The target is a DUF4911 domain-containing protein from Sulfurovum, and the sequence used here may be one domain of it. Its site combines helical surface with neighbouring loops and a little strand. The binder is an antibody Fv, with heavy (HC) and light (LC) chains each numbered sequentially.

Target sequence: MPLLKEGNTDYLVIEYKGEEYQRFIALMKHLFQTTGIAAYSIYQGRDKERIQVFIQVDRMPLSEAQKRLSMITEKLKSRLPKRWKTLPSTSLPEAYNIVTLPYQKL

Starting design: VH: QVQLVQSGAEVKKPGASVKVSCKASGYTFSKYSMHWVRQAPGQGLEWMGYILPELGLLKYNEKFKGKATMTSDTSASTAYMELSSLRSDDTAVYYCARYTRPEGPRTTYWGQGTTVTVSS VL: DIVMTQSPSTLSASVGDRVTITCKASQSVNDNLAWYQQKPGKAPKLLISDATNLKSGVPSRFSGSGSGTEFTLTISSLQPDDFATYFCQQLKNYPLTFGQGTKLEIK

Folding the sequences together gives this model.
């Protein structure tokens, strides 16, 4: 599923893969609950250690999306080893800003 | 204790703008989302959007895009909502609200509301 | 948008009555539902969060039930202070829509 439409996204995505996936889920839920962000979704892949977090936002350019994702993941750096990726990303060509279709909603 | 204190009532003519303020106290302003909700006379509640200063997140209800602009000033612990090109159907009470579930009891805190009246 | 439909729109009741207000969602919101009480000229007041969780300080005569698409607010023994308008709100997807309200009137 491509995230970018004419260089803009309606979603911020954080993908995690690792043994501490349950701790990652708990940290993301805690962040959303304490800050009061609603309308997020957390999915688990066929590989149970694969987690996708979707945050619905107003349409924004890739550069703004990456800035917000950096702010969010800065909260994770002291709590977990870095085993996440964020989308969309300026380090990928526009056509490669693609997320795997969600498998199982948590 | 959390308090949200909003600016006073406004009477405006069509075509004008208004900026409603919501000053927060009793918590770290930038860490929690601030939501805006309107209630037209004799009507129900409509969610307008939120702003979360610390994470730079902002979401509008599509109905109010182009009408409403939400901003904040962290140094003043104050959220703002500006309504542009006012029309008579913008007459409503506008509330700020902190939707949050901090550690401990789940709470939502509301401002007292700001009445905006648009009349010719 | 997720449409939230409350029933009834108006409810007349007496002190001591058991009253039930229903909220239906046009699609599943899981347990992401809040109930509010609003008195004339005042801001809404949270009663119930996450469909069933009573906010601290709210009288125990208030209770919430349901999940998915159907939710119920119950007042087990109506008190004079309970005459107000009640709203549900879903917090699953943007926009975070409210029900149209239920006005609870003294009979």
């Amino acid at each position: 599923m491509p995230l970018l439409k004419e260089g803009n996204t309606d979603y911020l995505v954080i993908e995690y893969k690792g043994e501490e996936y349950q701790r990652f889920i708990a940290l993301m839920k805690h962040l959303f609950q304490t800050t009061g962000i609603a309308a997020y979704s957390i999915y688990q892949g066929r590989d149970k250690e694969r987690i996708q977090v979707f945050i619905q936002v107003d349409r924004m350019p890739l550069s703004e999306a990456q800035k917000r994702l950096s702010m969010i993941t800065e909260k994770l750096k002291s709590r977990l080893p870095k085993r996440w990726k964020t989308l969309p990303s300026t380090s990928l060509p526009e056509a490669y800003n693609i997320v795997t279709l969600p498998y199982q909603k948590l | 204790q959390v308090q949200l204190v909003q600016s006073g009532a406004e009477v405006k003519k069509p075509g004008a703008s208004v900026k409603v303020s919501c000053k927060a106290s009793g918590y770290t302003f930038s860490k929690y989302s601030m939501h805006w909700v309107r209630q037209a006379p004799g009507q129900g509640l409509e969610w307008m959007g939120y702003i979360l200063p610390e994470l730079g997140l902002l979401k509008y209800n599509e109905k109010f895009k182009g009408k409403a602009t939400m901003t904040s000033d962290t140094s003043a612990s104050t959220a703002y909502m500006e309504l542009s090109s006012l029309r008579s159907d913008d007459t409503a009470v506008y509330y700020c609200a902190r939707y949050t579930r901090p550690e401990g009891p789940r709470t939502t805190y509301w401002g007292q509301g700001t009445t905006v009246t648009v009349s010719s | 948008d997720i449409v939230m439909t409350q029933s009834p729109s108006t409810l007349s009741a007496s002190v001591g009555d058991r009253v039930t207000i229903t909220c239906k969602a046009s699609q599943s919101v899981n347990d992401n539902l809040a109930w509010y009480q609003q008195k004339p000229g005042k801001a809404p007041k949270l009663l119930i969060s996450d469909a069933t969780n009573l906010k601290s300080g709210v009288p125990s005569r208030f209770s919430g039930s349901g999940s998915g698409t159907e939710f119920t607010l119950t007042i087990s023994s109506l008190q004079p202070d309970d005459f107000a308008t009640y709203f549900c709100q879903q917090l699953k997807n943007y926009p975070l829509t409210f029900g149209q309200g239920t006005k609870l009137e003294i009979k």

On the target, a helical stretch from H30 to T35 runs into the loop G36 to A39. Another helical stretch presents K67, R68, M71, I72 and K75, while L12, Q56, V57, D58 and K105 complete the site. Antibody residues always carry HC or LC, and unprefixed residues belong to the target. All structures and outcomes here are computer predictions, based on a model's assessment of the interface, and none is measured.

The first trial applies HC E54V to the starting design, and the predicted effect is negative. In CDR-H2, the glutamate lies against K75 and forms a salt bridge with it. Valine, shorter and uncharged, only grazes M71 and K75, and the contacts of HC L55 with L31 and HC K59 with D58 also loosen. The missing charge pair is the likeliest cost.

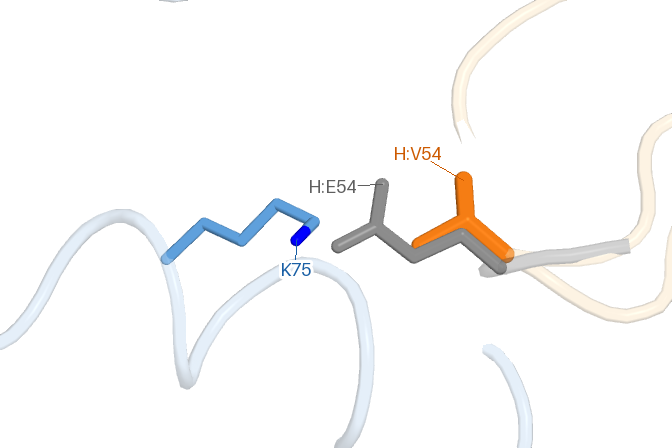
HC E54V beside K75, with the old side chain in gray, the new one in orange and the target in blue. The close-ups each come from a single predicted structure, whose polar contacts are dashed; only those that persist from model to model count as bonds in the text.

HC K59R makes the antibody less likely to bind, by the model. This CDR-H2 lysine runs along Q56, V57 and D58, pairing with the aspartate's charge. Arginine rests on V57 and hydrogen-bonds to its backbone, but gives up the salt bridge. Keeping the charge is apparently insufficient when the charged group sits differently.

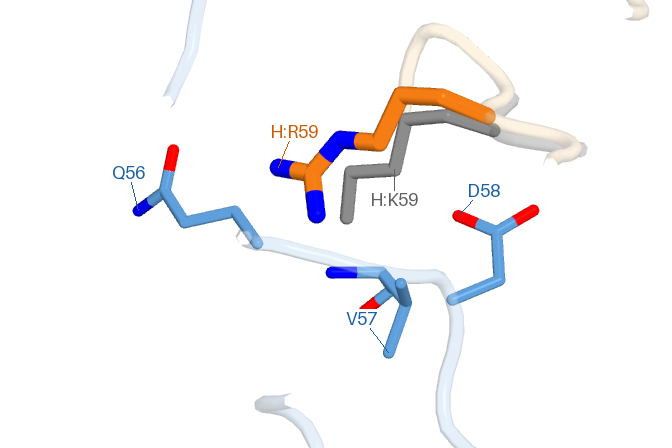
HC K59R with target residues Q56, V57 and D58.

With HC K31R, the prediction is essentially unchanged. Lysine and arginine alike only brush T34 and T35 from this CDR-H1 position, so there seems little to gain or lose. The starting design remains the running best.

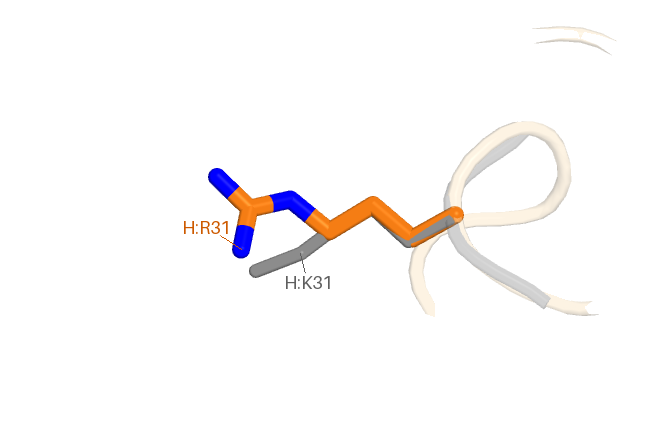
HC K31R, with no target residue near enough to be drawn.

The predicted effect of HC L55D is strongly negative. The CDR-H2 leucine nestles among L31, M71 and I72, a hydrophobic patch on the target's helices. With aspartate, the model cannot place the antibody reliably. A plausible reason is the cost of stripping water from a carboxylate to set it against nonpolar side chains.

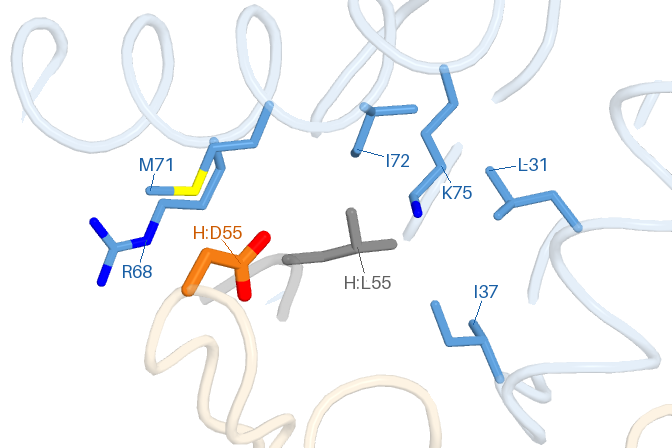
HC L55D laid onto the earlier design's pose, among L31, I37, R68, M71, I72 and K75.

HC Y99L, in CDR-H3, has a negative predicted effect. The tyrosine makes only glancing contact with T35 and G36, yet the leucine variant has no dependable docking arrangement. The target contacts do not explain this, although the ring may help to support the antibody's own loops.

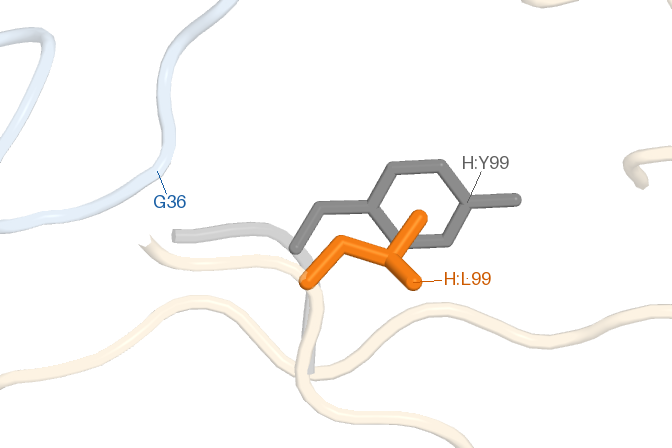
HC Y99L near target residue G36.

HC Y32S leaves the design about as likely to bind, by the model, and is not kept. The CDR-H1 tyrosine leans on T34, whereas serine scarcely reaches T34 or T35. HC L57 also slips off I37, and HC K31 approaches the similarly charged K75. The ring's contact seems dispensable.

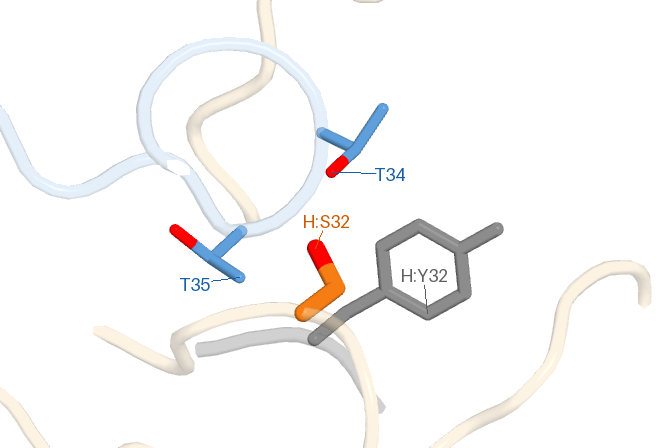
HC Y32S beside target residues T34 and T35.

For HC S33L, the predicted effect is sharply negative. This CDR-H1 serine sits where the target's helix turns into a loop, making a backbone-to-backbone hydrogen bond with T35 and further bonds to the backbone of T35 and G36. The leucine variant yields no trustworthy complex. Leucine has no hydroxyl and is probably too bulky for so close an approach.

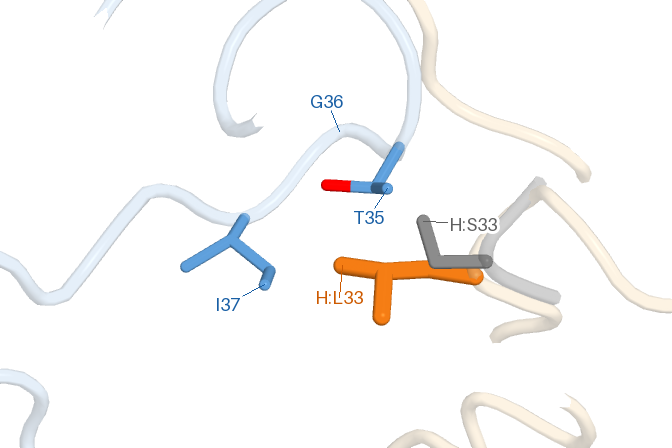
HC S33L with target residues T35, G36 and I37.

By the model, HC L52N is less likely to bind than the running best. The CDR-H2 leucine covers T35 and I37, while asparagine keeps only a faint contact with T35. Nearby, HC L55 exchanges its contact with L31 for one with T35. A polar amide appears to be a poor substitute for hydrocarbon next to I37.

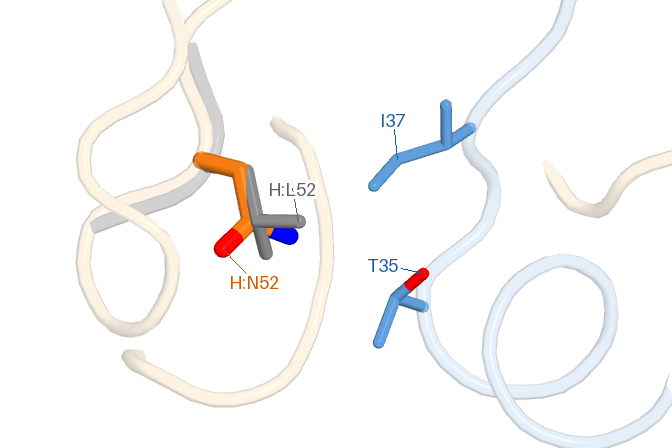
HC L52N next to target residues T35 and I37.

HC L57T makes binding much less likely, by the model. Leucine at this CDR-H2 position fits against I37 and R68, and with threonine the antibody's placement becomes uncertain. Arginine offers a nonpolar stem as well as a charge, and the shorter, more polar threonine may be unable to span the space between that stem and I37.

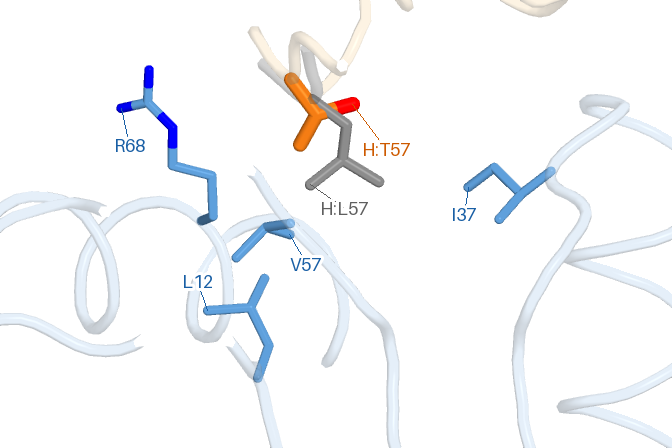
HC L57T laid onto the earlier design's pose, with L12, I37, V57 and R68.

In CDR-L3, the predicted effect of LC Y94Q is negative. Tyrosine lies against A39 and hydrogen-bonds to the backbone of A38, and glutamine retains only the A39 contact. Elsewhere, HC H35 gains a bond to G36 and HC Y50 meets I37, but heavy-chain packing against L31, R68 and D58 is lost. The cost may therefore be spread across the interface.

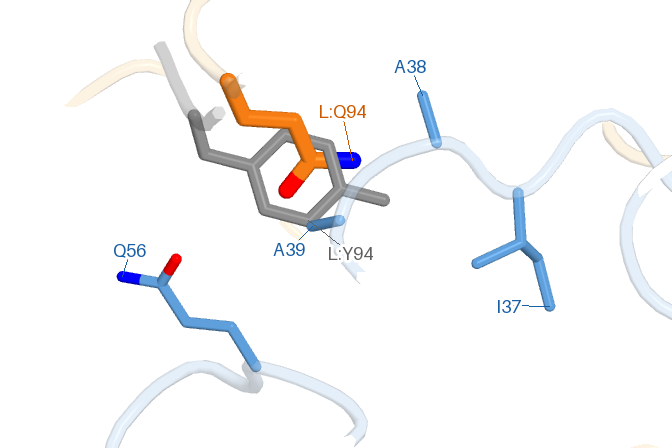
LC Y94Q with target residues I37, A38, A39 and Q56.

HC R101F has a positive predicted effect. The CDR-H3 arginine rests against Q33 and shares a backbone hydrogen bond with it, and in this model phenylalanine keeps just the bond. HC H35 gains a hydrogen bond to the backbone of G36, while HC L55 and HC K59 lose packing against L31 and D58, respectively. These mixed changes do not clearly explain the gain. The mutation is carried forward in the new running best.

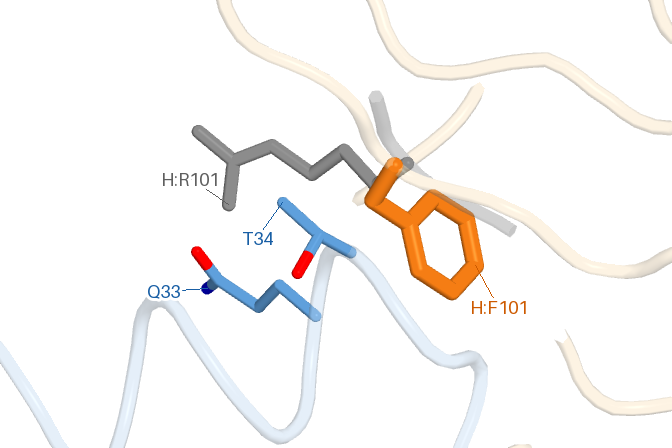
HC R101F beside target residues Q33 and T34.

Adding LC L96W leaves the antibody far less likely to bind, by the model. The CDR-L3 leucine meets the small methyl group of A38, and the tryptophan variant cannot be docked with confidence. Its large, rigid indole probably needs more room than the target's loop allows.

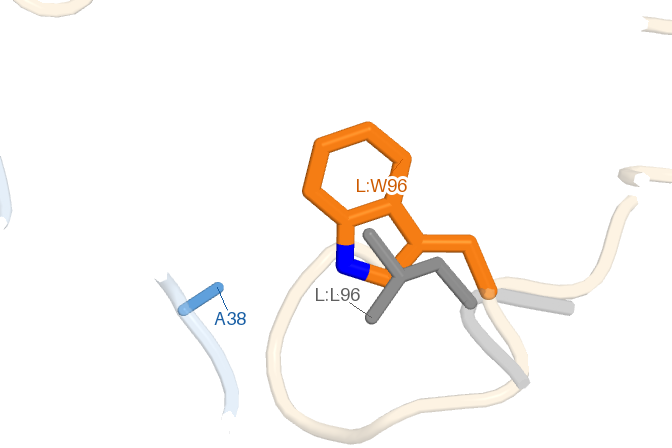
LC L96W near target residue A38.

With HC G56L, the design is more likely to bind, by the model. Glycine at this CDR-H2 position offers only a backbone hydrogen bond to R68. Leucine preserves that bond and lays a side chain across K67, R68 and M71. The methionine and the long stems of the two basic residues offer nonpolar surface, and covering it plausibly accounts for the gain. HC G56L joins HC R101F in the running best.

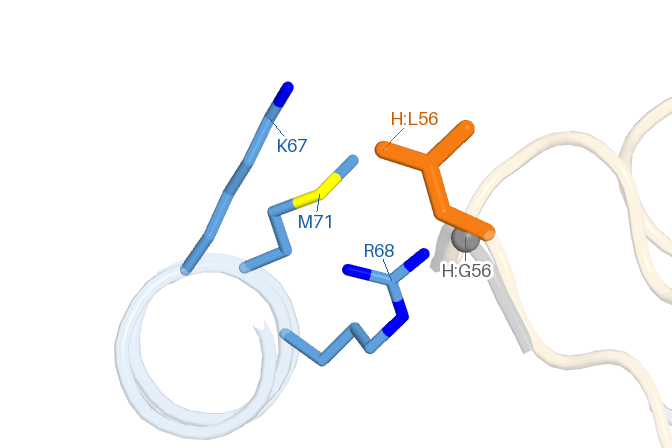
HC G56L with target residues K67, R68 and M71.

HC S33I has a large negative predicted effect. Isoleucine keeps the backbone-to-backbone bond with T35 and presses against G36 and I37, but loses serine's other hydrogen bonds. HC L57 also parts from I37, and HC F101 loses its bond to Q33. Together with the leucine result, this suggests that hydrophobic bulk cannot replace a small hydrogen-bond donor here.

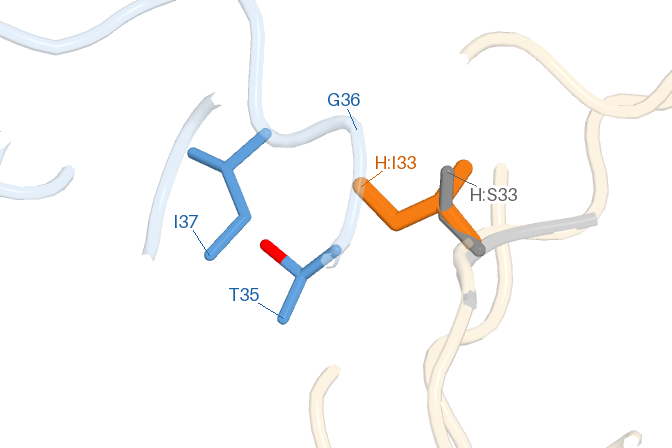
HC S33I beside target residues T35, G36 and I37.

The model finds LC L91A less likely to bind. In the running best, this CDR-L3 leucine sits against A38, whereas alanine hardly reaches A38 or A39. LC Y94 picks up packing and a hydrogen bond at A38, while HC F101 loses the packing against Q33 that it has in the running best. The rearrangement seemingly fails to make up for the shorter side chain.

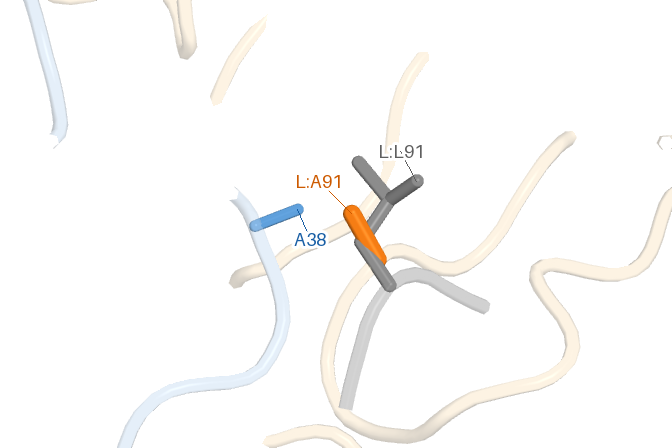
LC L91A next to target residue A38.

The predicted effect of HC Y32H is neutral, so the running best keeps its tyrosine. Histidine trades packing against T34 for a hydrogen bond to that residue's backbone. Since tyrosine, serine and histidine all fare similarly, the position appears tolerant of different sizes and contacts.

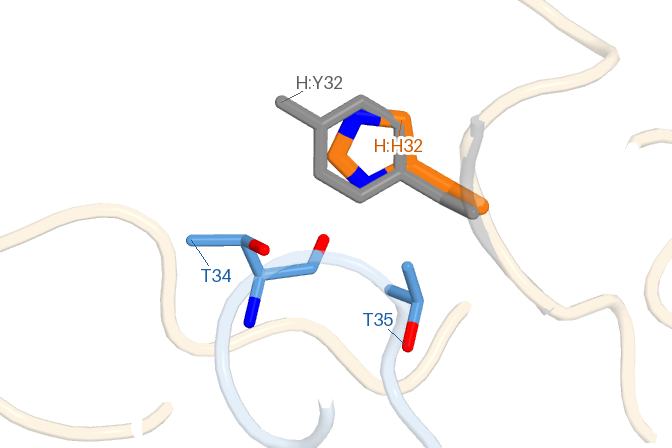
HC Y32H with target residues T34 and T35.

For HC L57F, the predicted effect is strongly negative. Phenylalanine keeps leucine's contacts with I37 and R68 and extends to L12, I55 and I72. However, HC S33 loses its bond to G36, HC K59 leaves V57, and LC Y94 shifts from Q56 to A38. The ring may gain its contacts by displacing the surrounding interface. With threonine also much poorer, the position seems to need leucine's particular size and shape.

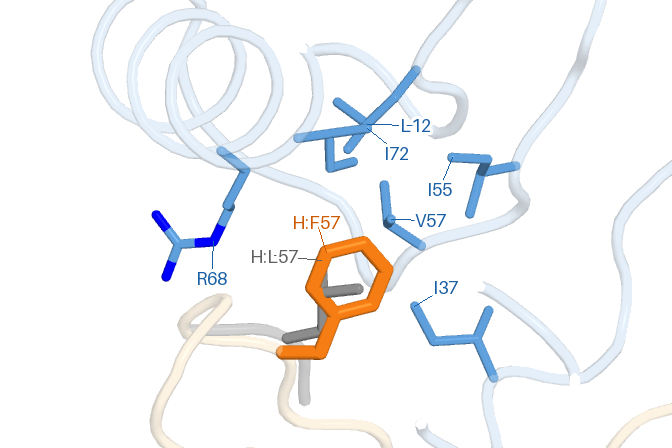
HC L57F among target residues L12, I37, I55, V57, R68 and I72.

HC L52V lowers the modelled likelihood of binding. Valine still meets T35 but falls short of I37, and a new contact between HC S33 and G36 does not compensate. Both valine and asparagine lose I37, which suggests that reaching this residue matters and that hydrophobicity alone is not enough.

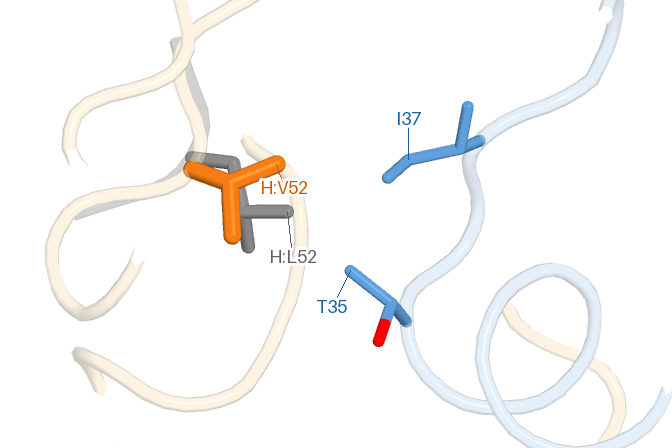
HC L52V beside target residues T35 and I37.

The best design overall carries HC G56L and HC R101F. By the model, it is far more likely to bind than the starting design, and its interface is predicted with confidence.

Final design: VH: QVQLVQSGAEVKKPGASVKVSCKASGYTFSKYSMHWVRQAPGQGLEWMGYILPELLLLKYNEKFKGKATMTSDTSASTAYMELSSLRSDDTAVYYCARYTFPEGPRTTYWGQGTTVTVSS VL: DIVMTQSPSTLSASVGDRVTITCKASQSVNDNLAWYQQKPGKAPKLLISDATNLKSGVPSRFSGSGSGTEFTLTISSLQPDDFATYFCQQLKNYPLTFGQGTKLEIK

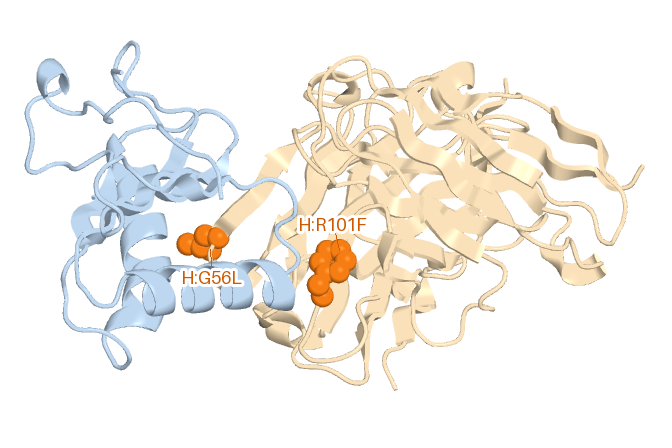
The whole final complex, with the target in pale blue, the antibody in pale orange and the side chains introduced by HC G56L and HC R101F as orange spheres.

Against this target, the predictions favor a hydrophobic CDR-H2 flanked by complementary charges. Leucines at HC 52, 55, 56 and 57 cover I37 and the helical surface around R68, M71 and I72, while HC E54 pairs with K75 and HC K59 with D58. The target's backbone from Q33 to G36 is met by hydrogen bonds from the small HC S33, from HC H35 and from the backbone of HC 101, where phenylalanine is preferred to arginine. Around A38 and A39, the favored side chains are leucine at LC 91 and 96 and tyrosine at LC 94.

HC 31 and 32 tolerate the substitutions tried, whereas HC Y99 is best retained despite its slight contact. The predictions weigh against breaking the salt bridges of HC E54 and HC K59, putting a negative charge at HC 55, shortening the leucines at HC 52, HC 57 or LC 91, and adding bulk at HC 33, HC 57 or LC 96. They favor extra nonpolar contact where, as at HC 56, it leaves the existing hydrogen bonds intact.